# Mutations in an antibody Fv modelled against a Hyphomicrobiales calcium-binding protein

A loop threonine, approached by both antibody chains, marked the centre of the site on the target, a calcium-binding protein from Hyphomicrobiales. All structures and binding effects described here were computed rather than measured.

Target sequence: MAGGAGNDVLNGAGGADTLDGGAGADRLTSGAGNDSFKFNFGEANGDVVTDFTGAGANVGDHLDFYGYGTLATGATIQQVGTTDFYQITPDAAHGGAAAAETIEILNVFNLNTSAGSNDFILH

Starting Fv: VH: QVQLQQSGSEMARPGASVKLPCKASGDTSTLYEVHWVKQRHGHGPEWIGNILPEFGATNYAEKFKNKVTLTVDRSSRTVYMHLSRLTSEDSAVYYCTRNNLDIPLLYWGQGTSLTVSS VL: DILMTQTPLSLPVSLGDQASISCRSSQNLLKSDGNNYLEWYLQRPGQSPKLLIYKGSNRLSGVPDRFSGSGSGTDFTLKISRVEAEDLGIYYCFQIFERRGTFGGGTKLEIK

Predicted structure:
């Protein structure tokens, strides 16, 4: 499921879905099932994931980041202080801190941002 | 180095309002939260609330929800704490603090001493 | 709100003693990343609180290694292996596990 350009509102159905808001500040609601929220470099900033489930668990929803680099090359995702905002910092080859983007994952304060997490992959 | 500049002393009368500044300087290129802490003389600190200046998002302790409003002027990198309907119970030192990454309340201002008296 | 209970309220010591300060939270502070979201502060007279230990057990750079934090979940301990005069003051635990922070009531470390 993809939104394209502009500020989109996407609602997944039941079952395992992949949601890609595209460019702009988007609101992504996955619904039931174990879902993927897809973010391409340059397109995540301002996005809101409204119903991420299973943060920190072995089973649940998943964040998939493309074009930022990997954990091994220095890309990161980090909680912004104590908030439900998360900053994705691309590796140096993709602009580093100057190209960082911020998403909100509503009411999620326990996303596992460590290596080996079941909550995200930096591809 | 991150520095937080606060006013040293403020005086006000009961029933008035006051606006306390917290101006950030140094390396502030990343997203950060500013927190406020109240400490009355002879008492422990109390967490008041915080603001994420980039987005204006705020959280307040229940006790302070109707007493305090946090605002930001992004151009001057200044957070303001507005205290309303002052009483003698509001006389305290008010600290602003900020995080670094996931380490909360790391950098502290020197505190503003507020005195509310007739 | 998460209640933070410190004991003892006052801890008289002689210089060179070991000191142990307890903090108990009303809620589990361990997150899925394996970290306990609890901090320890020291406030010396006339000063702002200063961070000593973050995430339960990590000493902030520049904090002497005689300070150690331990515990997990709801029960946490700050230990000072050999108290020095500069360690006197009031110790506070603090949490901001989700969106609202709370301090413990404090433990005053003072000379017998």
């Amino acid at each position: 499921m993809a939104g394209g350009a502009g500020n989109d509102v996407l609602n997944g159905a039941g079952g395992a879905d992949t949601l890609d808001g595209g460019a702009g500040a988007d609101r992504l609601t996955s619904g039931a099932g174990n879902d993927s929220f897809k973010f391409n470099f340059g397109e995540a900033n301002g996005d809101v994931v409204t119903d991420f489930t299973g943060a920190g668990a072995n089973v649940g929803d998943h964040l998939d980041f493309y074009g930022y680099g990997t954990l091994a090359t220095g890309a990161t995702i980090q909680q912004v202080g104590t908030t439900d905002f998360y900053q994705i910092t691309p590796d140096a080859a993709h602009g580093g801190a100057a190209a960082a983007e911020t998403i909100e994952i509503l009411n999620v304060f326990n996303l596992n941002t460590s290596a080996g997490s079941n909550d995200f992959i930096l591809h | 180095q991150v520095q937080l500049q606060q006013s040293g002393s403020e005086m006000a009368r009961p029933g008035a309002s006051v606006k306390l500044p917290c101006k950030a300087s140094g390396d502030t290129s990343t997203l950060y939260e500013v927190h406020w802490v109240k400490q009355r003389h002879g008492h422990g600190p109390e967490w008041i609330g915080n603001i994420l200046p980039e987005f204006g998002a705020t959280n307040y302790a229940e006790k302070f929800k109707n007493k305090v409003t946090l605002t930001v002027d992004r151009s001057s990198r200044t957070v303001y704490m507005h205290l309303s309907r002052l009483t003698s119970e509001d006389s305290a030192v008010y600290y602003c603090t900020r995080n670094n990454l996931d380490i909360p309340l790391l950098y502290w201002g020197q505190g503003t001493s507020l005195t509310v008296s007739s | 709100d998460i209640l933070m209970t410190q004991t003892p309220l006052s801890l008289p010591v002689s210089l060179g003693d070991q000191a142990s300060i307890s903090c108990r939270s009303s809620q589990n502070l361990l997150k899925s990343d394996g970290n306990n979201y609890l901090e320890w502060y020291l406030q010396r007279p006339g000063q702002s609180p200063k961070l000593l230990i973050y995430k339960g057990s990590n000493r902030l750079s520049g904090v002497p290694d005689r300070f150690s934090g331990s515990g997990s979940g709801t029960d946490f301990t700050l230990k000072i292996s050999r108290v020095e005069a500069e360690d006197l003051g009031i110790y506070y635990c603090f949490q901001i596990f989700e969106r609202r922070g709370t301090f413990g009531g404090g433990t005053k470390l003072e000379i017998k």

Residues are numbered sequentially along each chain. Binder residues are marked HC (heavy chain) or LC (light chain), and unmarked residues belong to the target.

Initially, HC Glu33 hydrogen-bonded to that threonine, Thr82, while HC Pro104 and LC Ile96 rested against it. HC Leu31, Leu52, Phe55 and Ala57 covered a patch formed by Val80, Phe85 and Thr102. CDR-L1 and CDR-L3 met the loops bearing Gly56 and Phe109. A script chose the mutations, applying each set to the running best.

## 1. LC S32N + LC D33N

Compared with the starting Fv, the binder carrying LC S32N + LC D33N showed a predicted gain in affinity. In CDR-L1, LC Ser32 had touched Gly56 and hydrogen-bonded to the Asn110 backbone. LC Asn32 kept both interactions, added hydrogen bonds to the Ala55 backbone and through its own backbone to Asn110, and packed against Asn110 and Asn112. LC residue 33 remained peripheral. An amide bridging two loops plausibly helped, although neither mutation was isolated. Both were carried forward.

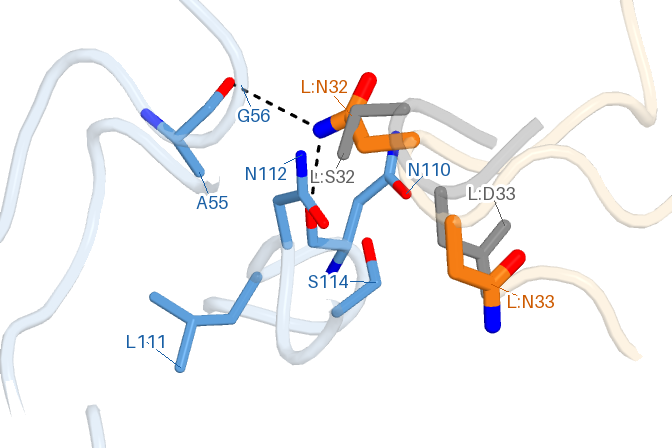
LC S32N + LC D33N near Ala55, Gly56, Asn110 and Asn112, with old side chains gray, new ones orange and target residues blue. Dashes in these pictures mark polar contacts in a single prediction; the description keeps to bonds found in a majority of the models.

## 2. LC N32Q

When LC N32Q was introduced, predicted binding fell sharply. The variant could not be placed reliably on the target. Glutamine's extra methylene may have pushed the amide out of register with the Ala55 and Asn110 backbones, though this hardly explained so large a loss. LC Asn32 stayed.

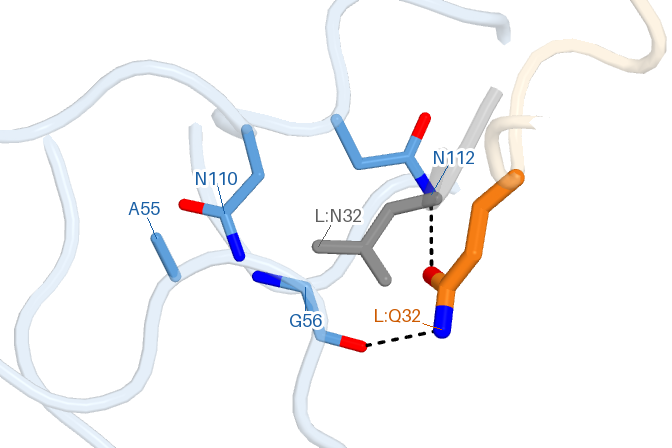
LC N32Q beside Ala55, Gly56, Asn110 and Asn112.

## 3. HC A57K

The effect of HC A57K was to improve modelled binding. HC Ala57, in CDR-H2, had only packed against Phe85, whereas lysine formed salt bridges with the flanking Asp84 and Glu104. Nearby packing shifted, with HC Leu31 reaching Phe85 and HC Leu101 reaching Val80. A long, positive side chain apparently suited this acidic rim, and the design became the running best.

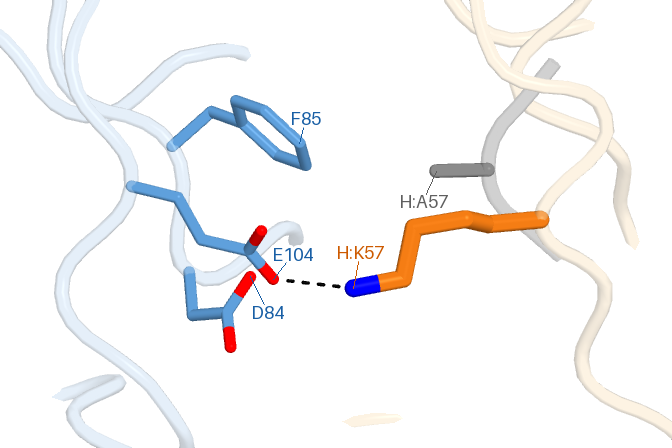
HC A57K with Asp84, Phe85 and Glu104.

## 4. HC E33K

Checked in silico, HC E33K looked like a major downgrade. HC Glu33, in CDR-H1, had hydrogen-bonded to the side chain and backbone of Thr82 and lain against Thr83. With lysine, no dependable binding mode emerged. This loop probably accommodated a carboxylate better than a longer cation, which cannot accept hydrogen bonds. The mutation was discarded.

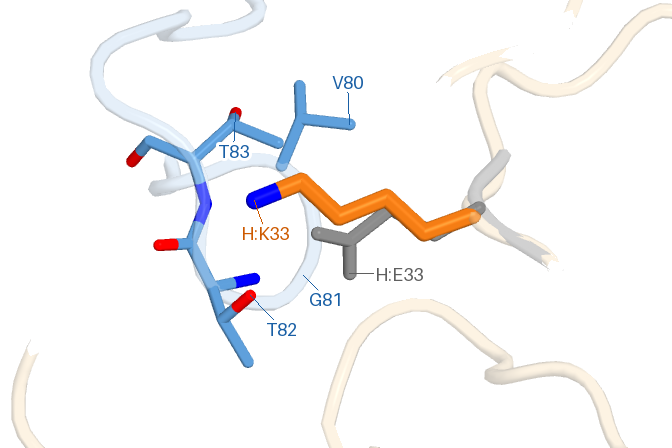
HC E33K, laid onto the earlier design's pose, with Val80, Gly81, Thr82 and Thr83.

## 5. HC L31E + LC F97V

The HC L31E + LC F97V change was predicted to hurt binding severely and gave no trustworthy complex. HC Leu31 had covered Val80 and Phe85, while LC Phe97 in CDR-L3 had only grazed Asn110. Placing a charge on the nonpolar patch was a plausible cause, but the effects could not be separated. Neither mutation was kept.

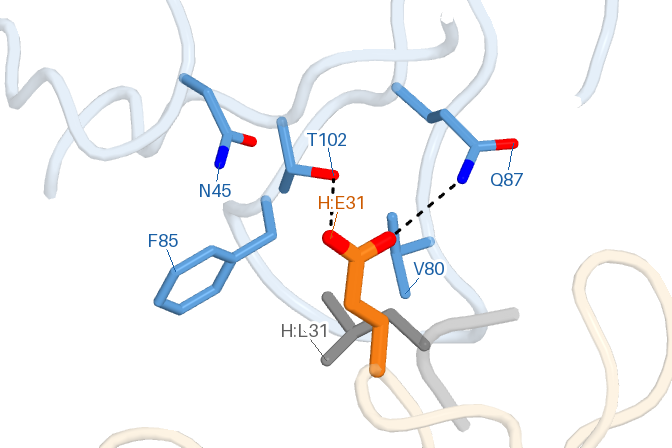
HC L31E near Val80, Phe85, Gln87 and Thr102.

## 6. HC E33D + LC K31R

Predicted binding after HC E33D + LC K31R was on par with that of the running best. The shorter HC Asp33 touched Thr83 but lost the hydrogen bonds to Thr82. LC Arg31 stayed against Asn110 without the lysine's bonds to Gln79 and the Phe109 backbone. HC Phe55 regained contact with Thr102, but the contacts did not explain why these losses cost so little. The running best was unchanged.

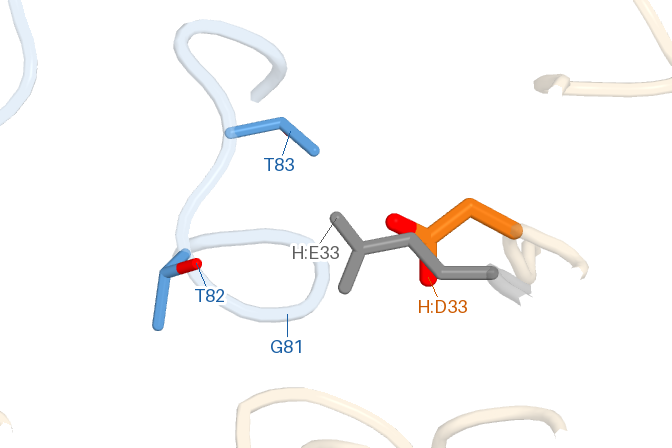
HC E33D beside Gly81, Thr82 and Thr83.

## 7. LC N32F + LC F97L

Relative to the running best, the binder carrying LC N32F + LC F97L lost predicted affinity. LC Phe32 lay against Gly56 and the Asn110–Asn112 stretch without the asparagine's hydrogen bonds, and LC Leu97 made no persistent contact. The salt bridge from HC Lys57 to Asp84 also disappeared, as did the contacts of LC Lys31 and LC Glu98 with Phe109. The loss could not be assigned to either mutation, and both were dropped.

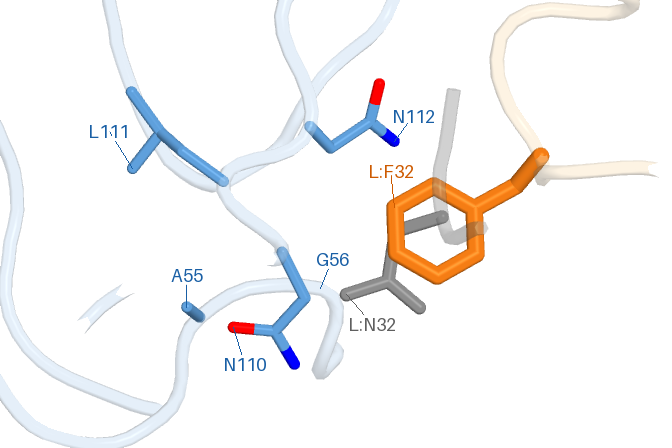
LC N32F with Ala55, Gly56, Asn110, Leu111 and Asn112.

## 8. HC K57A + LC E98Y

With HC K57A + LC E98Y, computed binding went down steeply, and the complex could not be modelled with confidence. The pair removed the salt bridges to Asp84 and Glu104 and put a bulky ring where LC Glu98 had met Phe109. Earlier designs had docked with HC Ala57, so the tyrosine may have contributed. The pair was rejected.

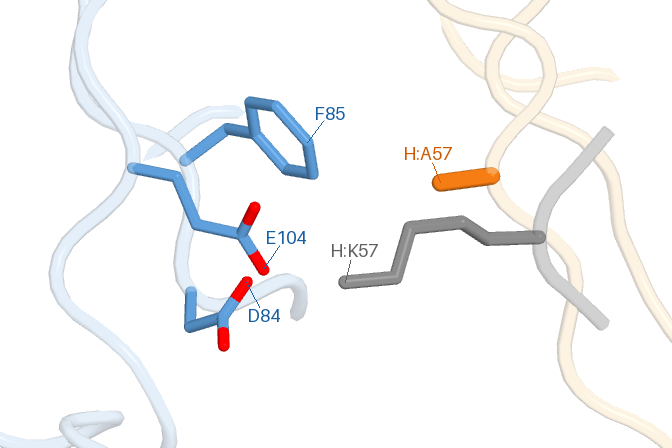
HC K57A with Asp84, Phe85 and Glu104.

## 9. LC K31R

On its own, LC K31R greatly reduced predicted binding, leaving no reliable pose. LC Lys31 had linked Gln79 to the Phe109 backbone, a niche that may fit an ammonium group better than a broad guanidinium. However, design 6 had tolerated the same arginine alongside HC Asp33, a difference the contacts did not explain. Lysine was retained.

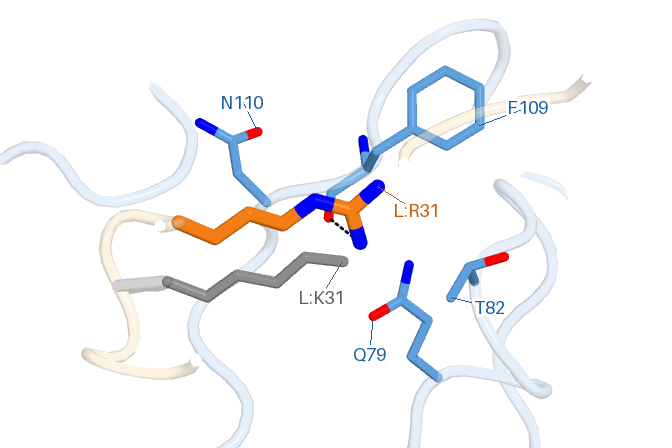
LC K31R among Gln79, Thr82, Phe109 and Asn110.

## 10. LC R99V

In silico, LC R99V appeared to be a large step down. In CDR-L3, LC Val99 still touched Phe109 but lacked the arginine's hydrogen bond to Asn107. HC Glu33 also lost packing against Thr82, and HC Leu52 against Thr83. These distant changes suggested that the β-branched valine disturbed how the Fv sat, beyond removing a bond. It was not adopted.

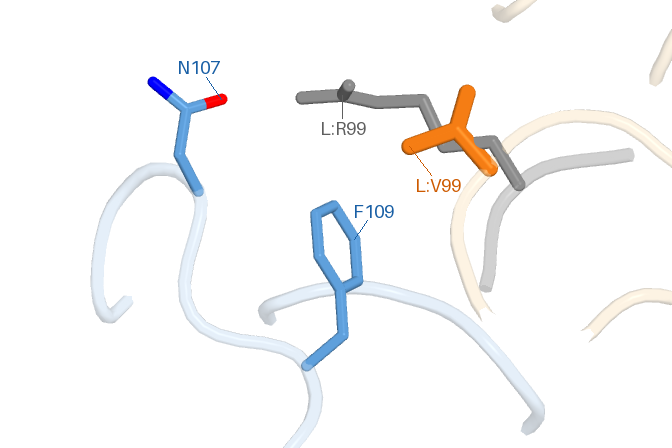
LC R99V beside Asn107 and Phe109.

## 11. HC L101D + LC N33D

The HC L101D + LC N33D change was essentially neutral for predicted binding. In CDR-H3, HC Asp101 gave up the leucine's contact with Val80 and only brushed Gln78. LC Asp33 remained at the fringe near Asn112 and Ser114. Added contacts from HC Glu33, HC Phe55 and LC Asn32 may have compensated, and the leucine appeared dispensable. Neither mutation was carried forward.

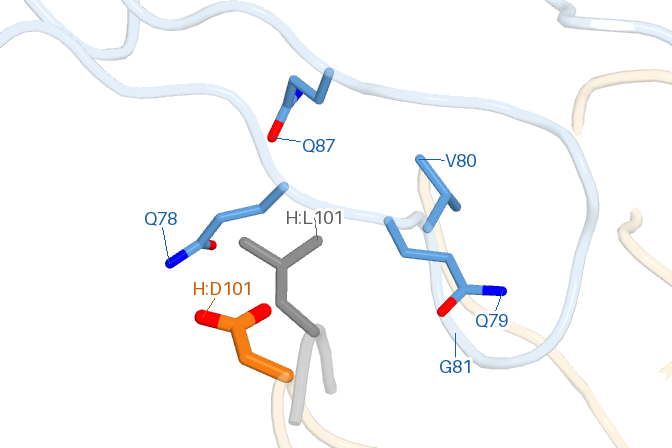
HC L101D near Gln78, Val80, Gly81 and Gln87.

## 12. HC N100R + LC N32F

Modelled binding after HC N100R + LC N32F roughly matched that of the running best. HC Asn100 had skimmed Gly81, and the arginine found no lasting partner. LC Phe32 packed across Ala55, Gly56, Asn110 and Asn112, and this time its backbone still hydrogen-bonded to Asn110. Ring packing may thus have substituted for the amide's bonds in this context. The running best stood.

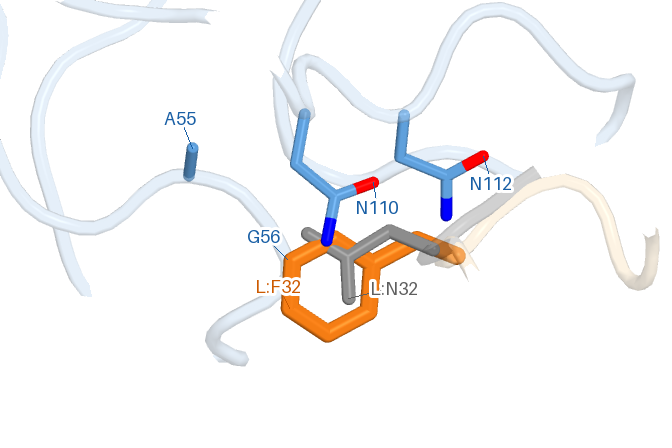
LC N32F with Ala55, Gly56, Asn110 and Asn112.

## 13. LC Y37Q

Against the running best, the binder carrying LC Y37Q showed higher predicted affinity. LC Tyr37, in CDR-L1, had made only glancing contact with Gln79, and glutamine made none consistently. The contacts did not explain the gain, although a smaller side chain might have let neighbouring loops settle. This design became the running best.

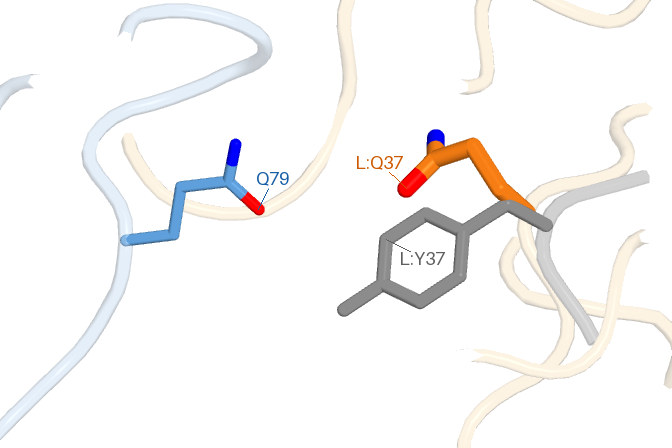
LC Y37Q near Gln79.

## 14. HC L105M + LC N32S

When HC L105M + LC N32S was made, predicted binding went down. HC residue 105, in CDR-H3, had no stable target contact in either form. LC Ser32 still hydrogen-bonded to the Asn110–Asn112 loop, but both it and LC Lys31 lost packing against Asn110. This agreed with design 1 in favouring asparagine over serine, though an indirect effect of methionine remained possible. Both were discarded.

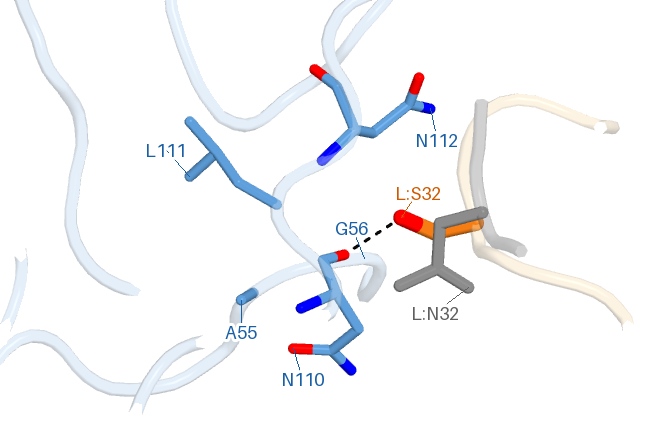
LC N32S with Ala55, Gly56, Asn110, Leu111 and Asn112.

## 15. HC L101G + LC R99G

What HC L101G + LC R99G did to computed binding was improve it. HC Leu101 had by then packed against Gln78, Val80 and Gln87 and made a backbone hydrogen bond to Gly81. LC Arg99 had engaged Asn107 and Phe109. Both glycines made only faint contact, while HC Glu33 gained packing with Gly81, HC Leu52 with Val80 and HC Phe55 with Thr102. Smaller, more flexible CDR3 residues may have let the heavy chain seat better, but neither mutation could be credited alone. The Asn107 bond was evidently dispensable here, which pointed to valine's shape as the problem in design 10. Both were kept.

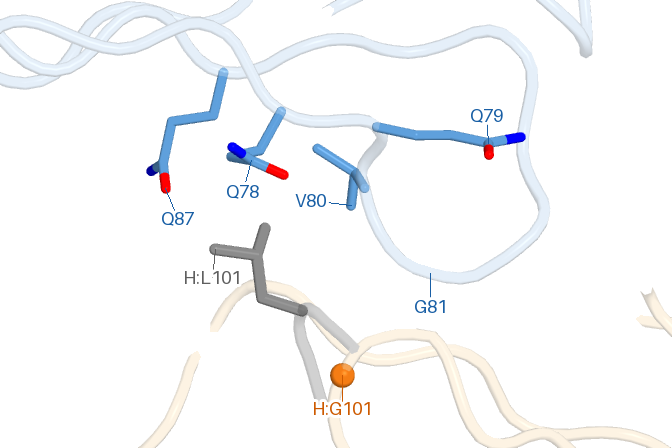
HC L101G near Gln78, Val80, Gly81 and Gln87.

## The resulting design

Design 15 was the overall best, combining HC A57K + HC L101G + LC S32N + LC D33N + LC Y37Q + LC R99G. Its predicted binding was far better than that of the starting Fv, and its interface was modelled with confidence.

Final Fv: VH: QVQLQQSGSEMARPGASVKLPCKASGDTSTLYEVHWVKQRHGHGPEWIGNILPEFGKTNYAEKFKNKVTLTVDRSSRTVYMHLSRLTSEDSAVYYCTRNNGDIPLLYWGQGTSLTVSS VL: DILMTQTPLSLPVSLGDQASISCRSSQNLLKNNGNNQLEWYLQRPGQSPKLLIYKGSNRLSGVPDRFSGSGSGTDFTLKISRVEAEDLGIYYCFQIFEGRGTFGGGTKLEIK

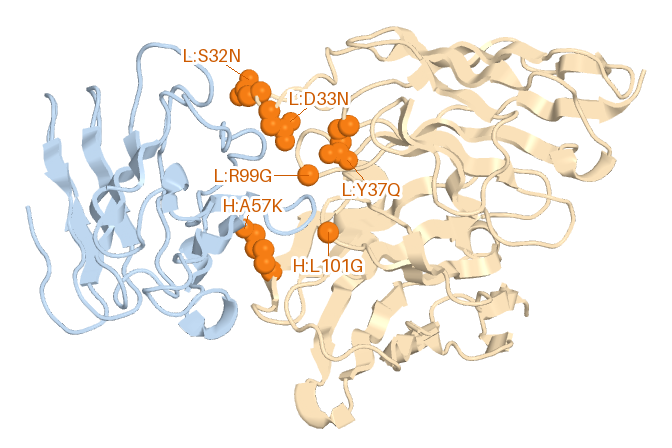
The final complex, with the target pale blue, the binder pale orange and side chains differing from the start as orange spheres.

## What the target wanted from a binder

The predictions favoured an acidic residue at HC 33 facing Thr82, with glutamate supplying hydrogen bonds and HC Pro104 and LC Ile96 packing alongside. They favoured nonpolar cover of Val80, Phe85 and Thr102 by HC Leu31, Leu52 and Phe55, and lysine at HC 57 reaching Asp84 and Glu104. On the light chain, they favoured LC Lys31 between Gln79 and Phe109, and LC Asn32 against Gly56 and Asn110. Less bulk was preferred at LC 37 and, as a pair of glycines, at HC 101 and LC 99.

The predictions argued against lysine at HC 33, glutamine at LC 32, valine at LC 99 and arginine alone at LC 31. Evidence against HC Glu31 and LC Tyr98 was weaker, because each appeared only alongside another mutation.